Side-chain substitutions in a nanobody designed against a Comamonadaceae cupin domain-containing protein

The nanobody covered a surface of this Comamonadaceae cupin domain-containing protein made up of an exposed, charge-rich strand, one face of a helix, a loop and the C-terminal tail. All structures and binding outcomes described here came from a model, and none was measured.

Target sequence: METLPTFDEFRTQALARGADEVLERVWAPGTVLELHTHPFDADALVVQGEMWLGEDGRERRLLAGDTFQLPAGKPHTERYGAEGATYWVARRNV

Starting nanobody sequence: QVQLQESGGGLVQPGGSLRLSCAASGSISNFHLMGWYRQDPGKGRELVALIRSNGKTKYAGSVKGRFTISRDNAKNTVYLEMSSLKPEDTAVYYCNAERLIRKYQVAEFWGQGTQVTVSS

Structure prediction before any mutation:
Amino acid sequence: METLPTFDEFRTQALARGADEVLERVWAPGTVLELHTHPFDADALVVQGEMWLGEDGRERRLLAGDTFQLPAGKPHTERYGAEGATYWVARRNV
Amino acid sequence: QVQLQESGGGLVQPGGSLRLSCAASGSISNFHLMGWYRQDPGKGRELVALIRSNGKTKYAGSVKGRFTISRDNAKNTVYLEMSSLKPEDTAVYYCNAERLIRKYQVAEFWGQGTQVTVSS
């Protein structure tokens, strides 16, 4: 990826693929979300900062340009780097 | 900063009922999404119920037909009416809310939790 899309570009593409809503999430430095689930599908693009996503007993590091997908009900953890992180998320089955 | 305060938890026998309340320190009319989650010790928080600003609701399969989420904007409060309670409903129940702070940006808030214990 040479450049990240703008939020409006991300939103337009996500809505065209059937997303019900598209949001920006800004997370404070050092935030930790313990194991939890969401009742909707999430398809996200990290646009700033650093986070770790935990699934199935493993964590993976995500930086700007990286994506993640969490189907509804998937247990996961999140932790955010020393400067926080921002991601854009498309949600389905909201 | 919005604060969420849960109340109404307690000990109840199987088959019993409880009403949980989540009072917000400000107006909930522009809260995008409000809901209840629950957590057993050592496990993750799982969804129980959600209610959107337009009144649309969603429930976890394990509570559908037994629990009802509602909101009262005049009282800035979200309720969870729980009936036909089972021992597996024992958990700490947390109120969660998302508020739109810009057109597409949300801020998330959690309450401190209220214990529900279902035992004979």

Numbering is sequential along each chain, not by an antibody scheme, and residues belong to the binder unless marked as the target's. In the starting design, CDR3, the third binding loop, ran along the target strand from E21 to V26 and reached the target helix at F7 and R11. CDR1 met target E21, while CDR2 and the framework covered the target loop around P39 and the tail ending at V94. Each variant was made from, and compared with, the best design so far, called the template.

The first variant combined R52I, K56L, E98Y and V106I. R52 had formed a salt bridge with target E21, K56 a hydrogen bond to the backbone of target V94, and E98 salt bridges with target R25 and R91, while V106 lay against target L23 and R25. The variant was predicted to bind far worse. No reliable complex emerged, possibly because so many polar links were removed together.

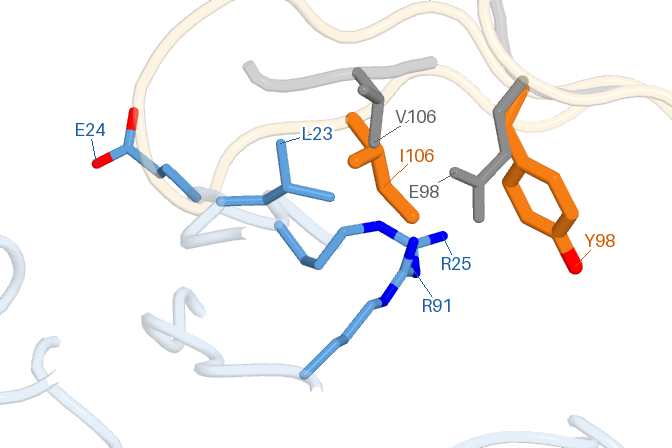
V106I and E98Y overlaid on the template's pose near target L23, R25 and R91, with old side chains gray, new ones orange and target residues blue. Each close-up shows one of several predicted models, with close polar atoms joined by dashes; some don't hold up in repeat predictions, and the text doesn't count them.

L33I, L50I, E98D and Y104R came next. L33 had grazed target R91, L50 had rested on target P39, E98 had paired with both target arginines, and Y104 had leaned on target F7 and R11. The predicted effect was strongly negative, and the binder could not be placed with confidence. Aspartate may have lacked reach, and target R11 may have repelled the new arginine.

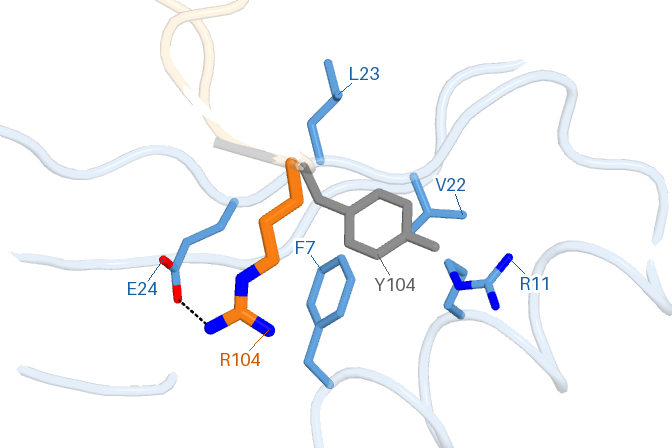
Y104R beside target F7, R11 and E24.

E98W and Q105M replaced the same glutamate and a glutamine that hydrogen-bonded to target E24 and touched target V26. By the model, this variant was much less likely to bind, and its position was uncertain. All the variants so far had altered E98, which suggested, without isolating it, that the target arginines favored glutamate there.

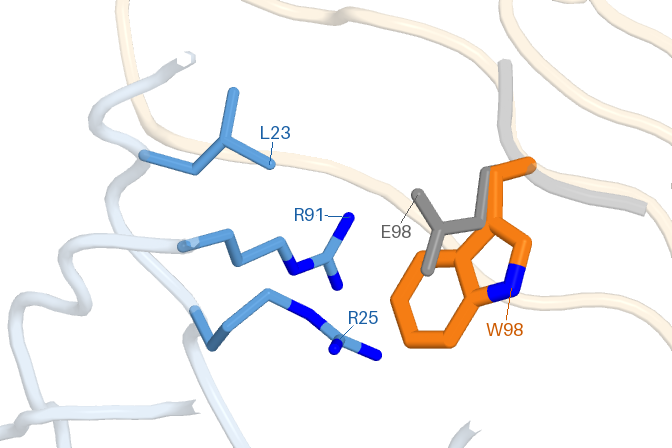
E98W overlaid on the template's pose near target L23, R25 and R91.

L33F and R52F put phenylalanines in place of the leucine near target R91 and the arginine that contacted target E21 and V94. The modelled interface improved greatly, and this variant became the template. F33 packed against target F40, F52 kept the contact with target V94, and framework Y37 gained a hydrogen bond to the backbone of target T37. Covering nonpolar surface apparently outweighed the lost salt bridge, although neither substitution was tested alone.

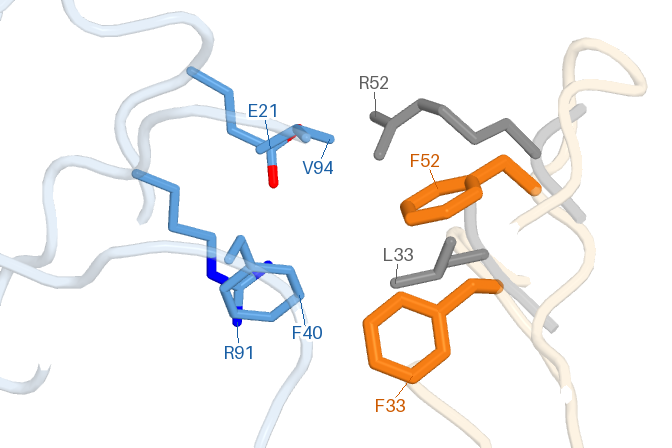
R52F and L33F among target E21, F40, R91 and V94.

H32E, F33M, Y104W and V106D altered the histidine bonded to target E21, the ring on target F40, the tyrosine on the target helix and the valine on target L23 and R25. Together they were predicted to diminish binding sharply. The model settled on no dependable arrangement. Plausible causes were an acid facing target E21 and another against the nonpolar target L23.

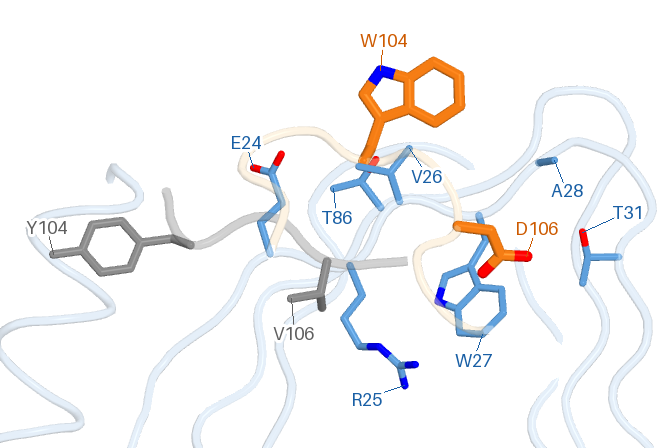
Y104W and V106D overlaid on the template's pose, with target E24, R25, V26 and W27.

Another variant carried F31I, F33L, F52R and R99E. F33 and F52 had contacted target F40 and V94, respectively, whereas F31 and R99 had no lasting partner. It was predicted to bind worse. R52 regained its salt bridge with target E21 but sat near the like charge of target R91, L33 made no stable contact, and H32 and Y37 lost their hydrogen bonds. This again pointed to the value of the phenylalanine pair.

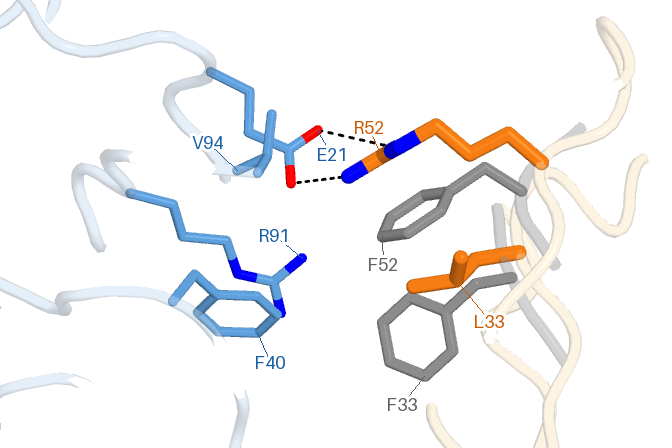
F52R and F33L with target E21, F40, R91 and V94.

H32N, R102A, Q105R and A107Q were then made together. H32 and Q105 had hydrogen-bonded to target E21 and E24, respectively, and the other two had no consistent contact. The predicted effect was positive, and all four substitutions entered the template. N32 preserved the bond to target E21, R105 formed a salt bridge with target E24 while lying against target V26, and Q107 brushed that same valine. The new charge pair was a likely contributor, though its share could not be separated.

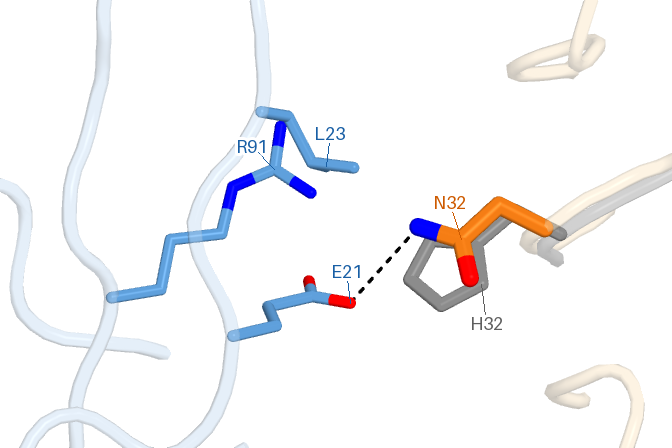
H32N near target E21, L23 and R91.

N32S, K56R, Y104W and V106Y changed the residues that met, in turn, target E21, target V94, the target helix, and target L23 and R25. The modelled interface deteriorated. W104 retained the helix contacts, but S32 lost its hydrogen bond, R56 kept its bond to target V94 without the packing, and Y106 no longer lay against target R25. Several small losses of fit may have added up.

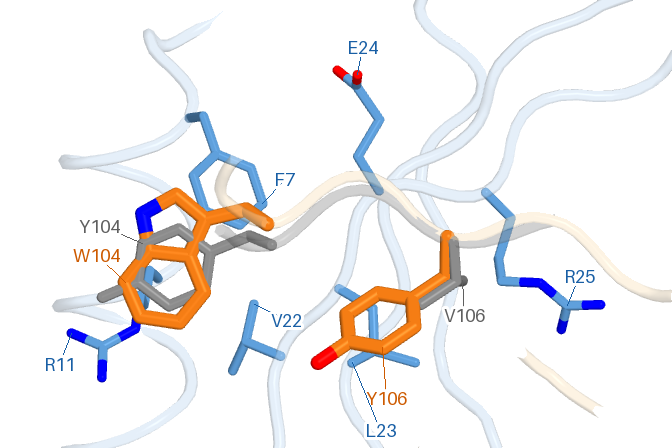
Y104W and V106Y with target F7, R11, L23 and R25.

In N32R, F52Y, R99V and Q107A, the outgoing N32 had bonded to target E21, F52 had covered target V94, R99 had lacked a partner and Q107 had skimmed target V26. Predicted binding was much worse. R32 formed a salt bridge with target E21 but approached target R91. Y52 stayed on target V94, yet F33 and K56 lost their packing. A long, positive side chain at position 32 may have disturbed this mixed-charge patch.

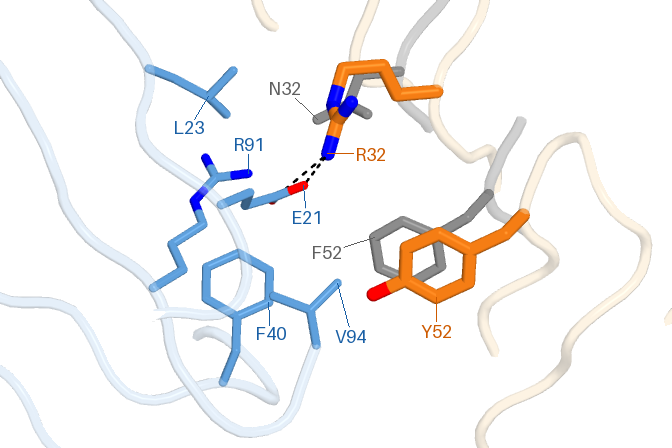
N32R and F52Y among target E21, F40, R91 and V94.

N32R was also combined with F33D, K56D and E108Y. The first three positions had engaged target E21, F40 and V94, and E108 had paired with target R25 and touched target W27. The model rated this variant far less likely to bind. R32 and D33 made salt bridges with target E21 and R91, respectively, but Y108 kept only the tryptophan contact, and D56, F52 and K58 let go of the target tail. The new charge pairs evidently did not repay these losses.

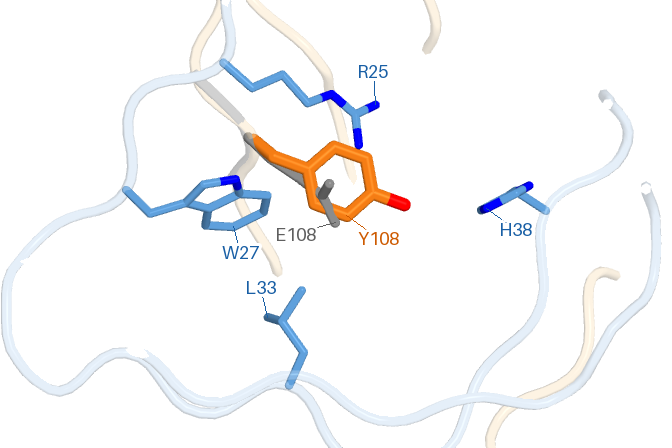
E108Y beside target R25, W27, L33 and H38.

F33L, K58M, Y104F and R105Q affected the contacts with target F40, the backbone of target P39 and N93, the target helix and target E24, in that order. The modelled interface deteriorated markedly. F104 behaved like the tyrosine, but L33 scarcely reached target F40, and Q105 offered a hydrogen bond in place of the salt bridge. M58 still touched target P39, though without lysine's amino group it made neither backbone bond, which probably added to the cost.

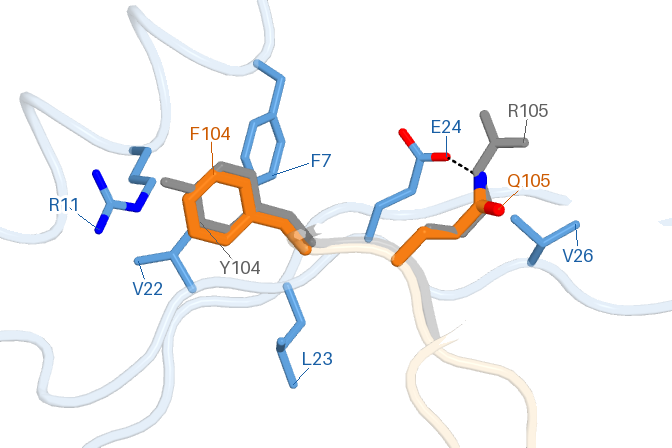
Y104F and R105Q with target F7, R11, E24 and V26.

F52Y, K56G, Y104S and V106L replaced two residues on target V94, the tyrosine on the target helix and the valine on target L23 and R25. The predicted effect was large and negative, with no trustworthy placement of the binder. Glycine and serine were probably too small to supply the packing of the residues they replaced.

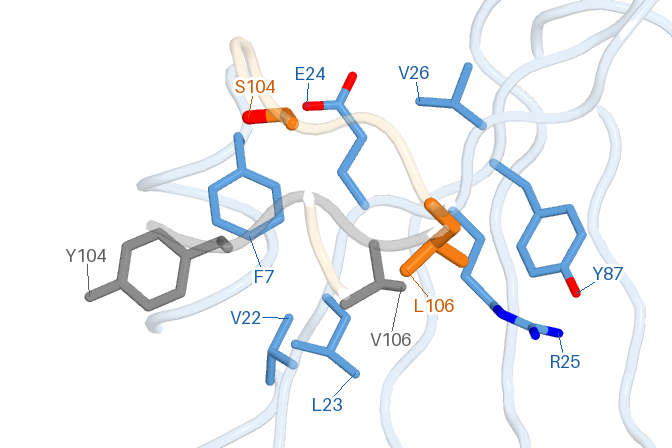
Y104S and V106L overlaid on the template's pose near target F7, L23, E24 and R25.

Y104F was next paired with V106P. Y104 had rested on the target helix, and V106, besides its side-chain packing, had made backbone hydrogen bonds with target E24 and V26. The pair was predicted to diminish binding greatly. Both new side chains kept their packing, but the backbone bonds at position 106 vanished, as did contacts from F33, Y37 and E98 to target F40, T37 and R25. Proline has no backbone NH and constrains the chain, so disrupted strand pairing was the likeliest explanation.

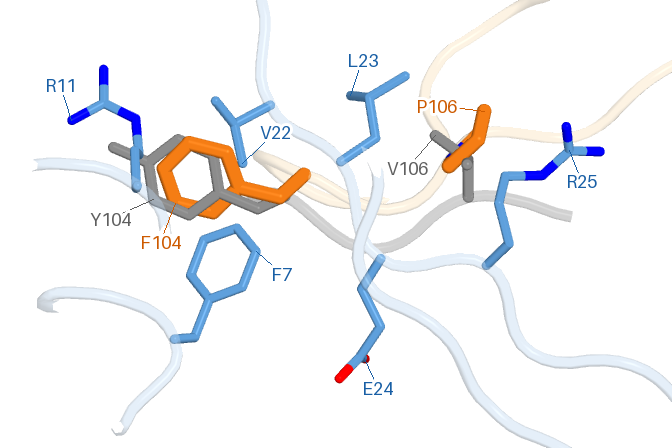
Y104F and V106P with target F7, R11, L23, E24 and R25.

Of the residues replaced in S29L, F31I, R99V and Y104L, only Y104 had consistently touched the target, at its F7 and R11 and through a backbone bond with its E24. The set was predicted to boost binding and was carried forward as the template. L104 kept all those contacts, Q107 settled against target V26, and the other three new residues found no regular partner. The helix thus did not seem to require an aromatic ring, but the contacts did not clearly explain the gain.

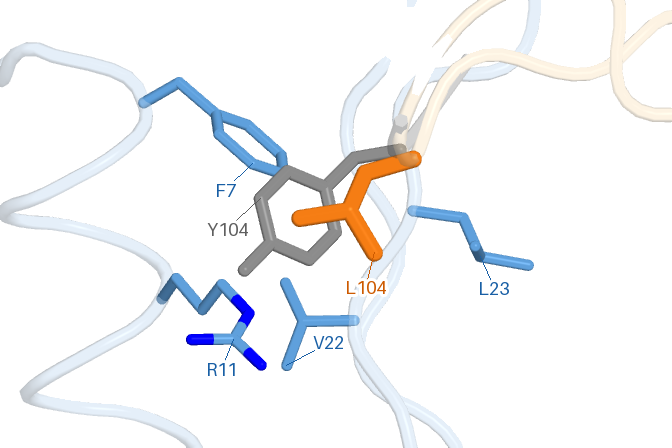
Y104L beside target F7, R11, V22 and L23.

N32R, F52Y, K56R and Q107A followed. In this template N32 bonded to target E21, F52 touched target F40 and V94, K56 held target V94, and Q107 lay on target V26. The variant was much less likely to bind, by the model. R32 again paired with target E21 close to target R91, Y52 lost target F40, R56 and K58 stopped packing against target V94, and A107 hardly reached its partner. Charge repulsion and looser packing could both have contributed.

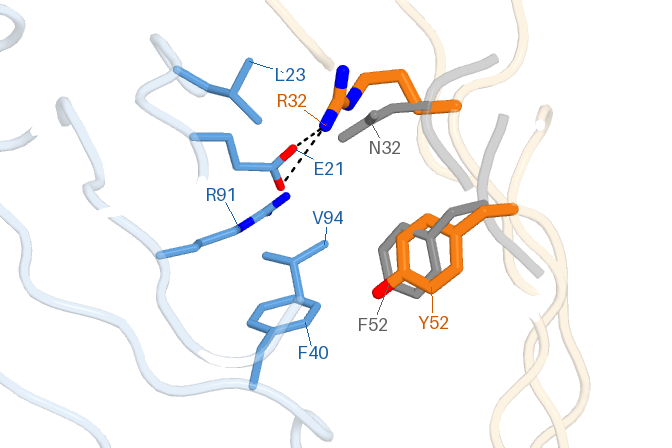
N32R and F52Y near target E21, L23, F40, R91 and V94.

L50F, L104T, R105H and E108D exchanged the leucines on target P39 and the target helix, along with the salt-bridge partners of target E24 and R25. This design was predicted to bind far worse, and its contacts could not be assigned reliably. The shorter side chains may have weakened both charge pairs, and phenylalanine may have crowded the target proline.

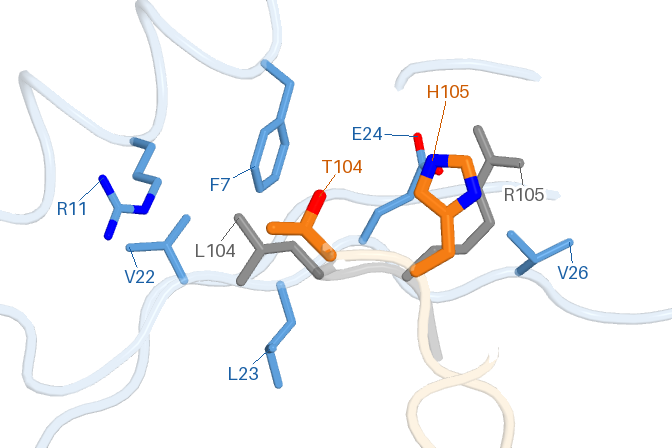
L104T and R105H with target F7, R11, E24 and V26.

L50F also appeared with K58M, L104M and R105Y. L50 and K58 had both touched target P39, with K58 extending to the target tail, while L104 met the target helix and R105 paired with target E24. The predicted effect was strongly negative. No well-defined complex was obtained, so a role for the missing lysine bonds and arginine charge remained an inference.

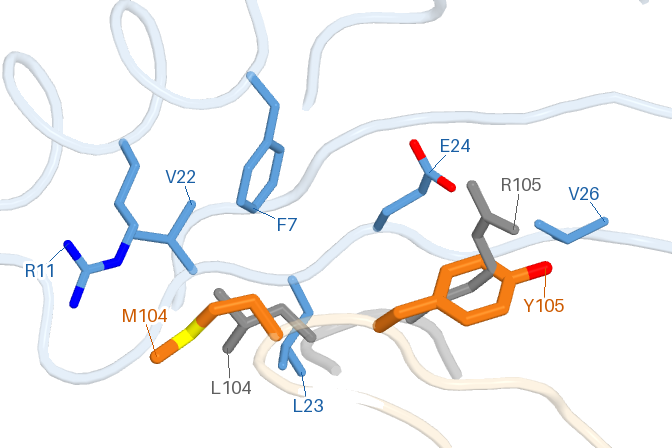
L104M and R105Y with target F7, R11, E24 and V26.

The best design overall carried S29L, F31I, H32N, L33F, R52F, R99V, R102A, Y104L, Q105R and A107Q. It was predicted to bind far better than the starting nanobody, and its interface was modelled with confidence.

Final nanobody sequence: QVQLQESGGGLVQPGGSLRLSCAASGSILNINFMGWYRQDPGKGRELVALIFSNGKTKYAGSVKGRFTISRDNAKNTVYLEMSSLKPEDTAVYYCNAEVLIAKLRVQEFWGQGTQVTVSS

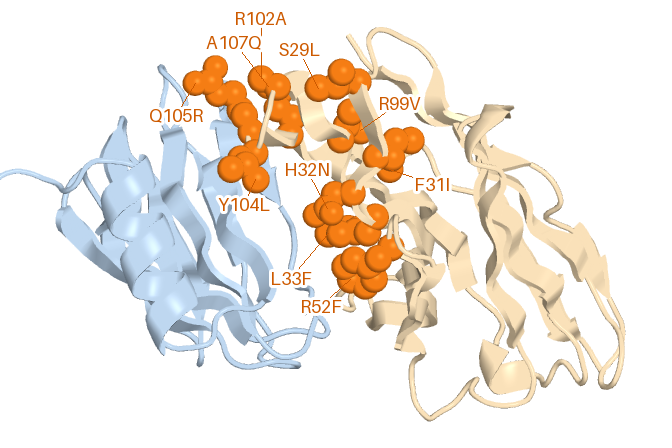
The whole final complex, with the target pale blue, the binder pale orange and the side chains that differ from the start shown as orange spheres.

Because substitutions always came in groups, preferences at single positions were inferred. The predictions favored a CDR3 whose backbone, at positions 104 and 106, paired with target E24 and V26, and whose charges complemented the target's: E98 for target R25 and R91, E108 for target R25, and R105 for target E24. Valine at 106 suited target L23 and R25, and a sizeable hydrophobic side chain such as leucine at 104 suited target F7 and R11. Elsewhere the model favored phenylalanines at 33 and 52 over target F40 and V94, a neutral hydrogen-bonding residue such as asparagine at 32, leucines at 47 and 50 on target P39, and lysines at 56 and 58 to hold the backbone of the target's tail and loop. The unchanged framework residues Y37, Q39 and R45 also bonded to that loop.

The predictions disfavored every variant that placed arginine or glutamate at 32, near the opposite charges of target E21 and R91, or tyrosine at 52. The same held for every variant that gave up F33 or replaced L50, K56, K58, E98, E108 or V106, where proline removed the backbone pairing. New salt bridges were not favored when they came with a like charge nearby or at the expense of packing on target F40 and V94.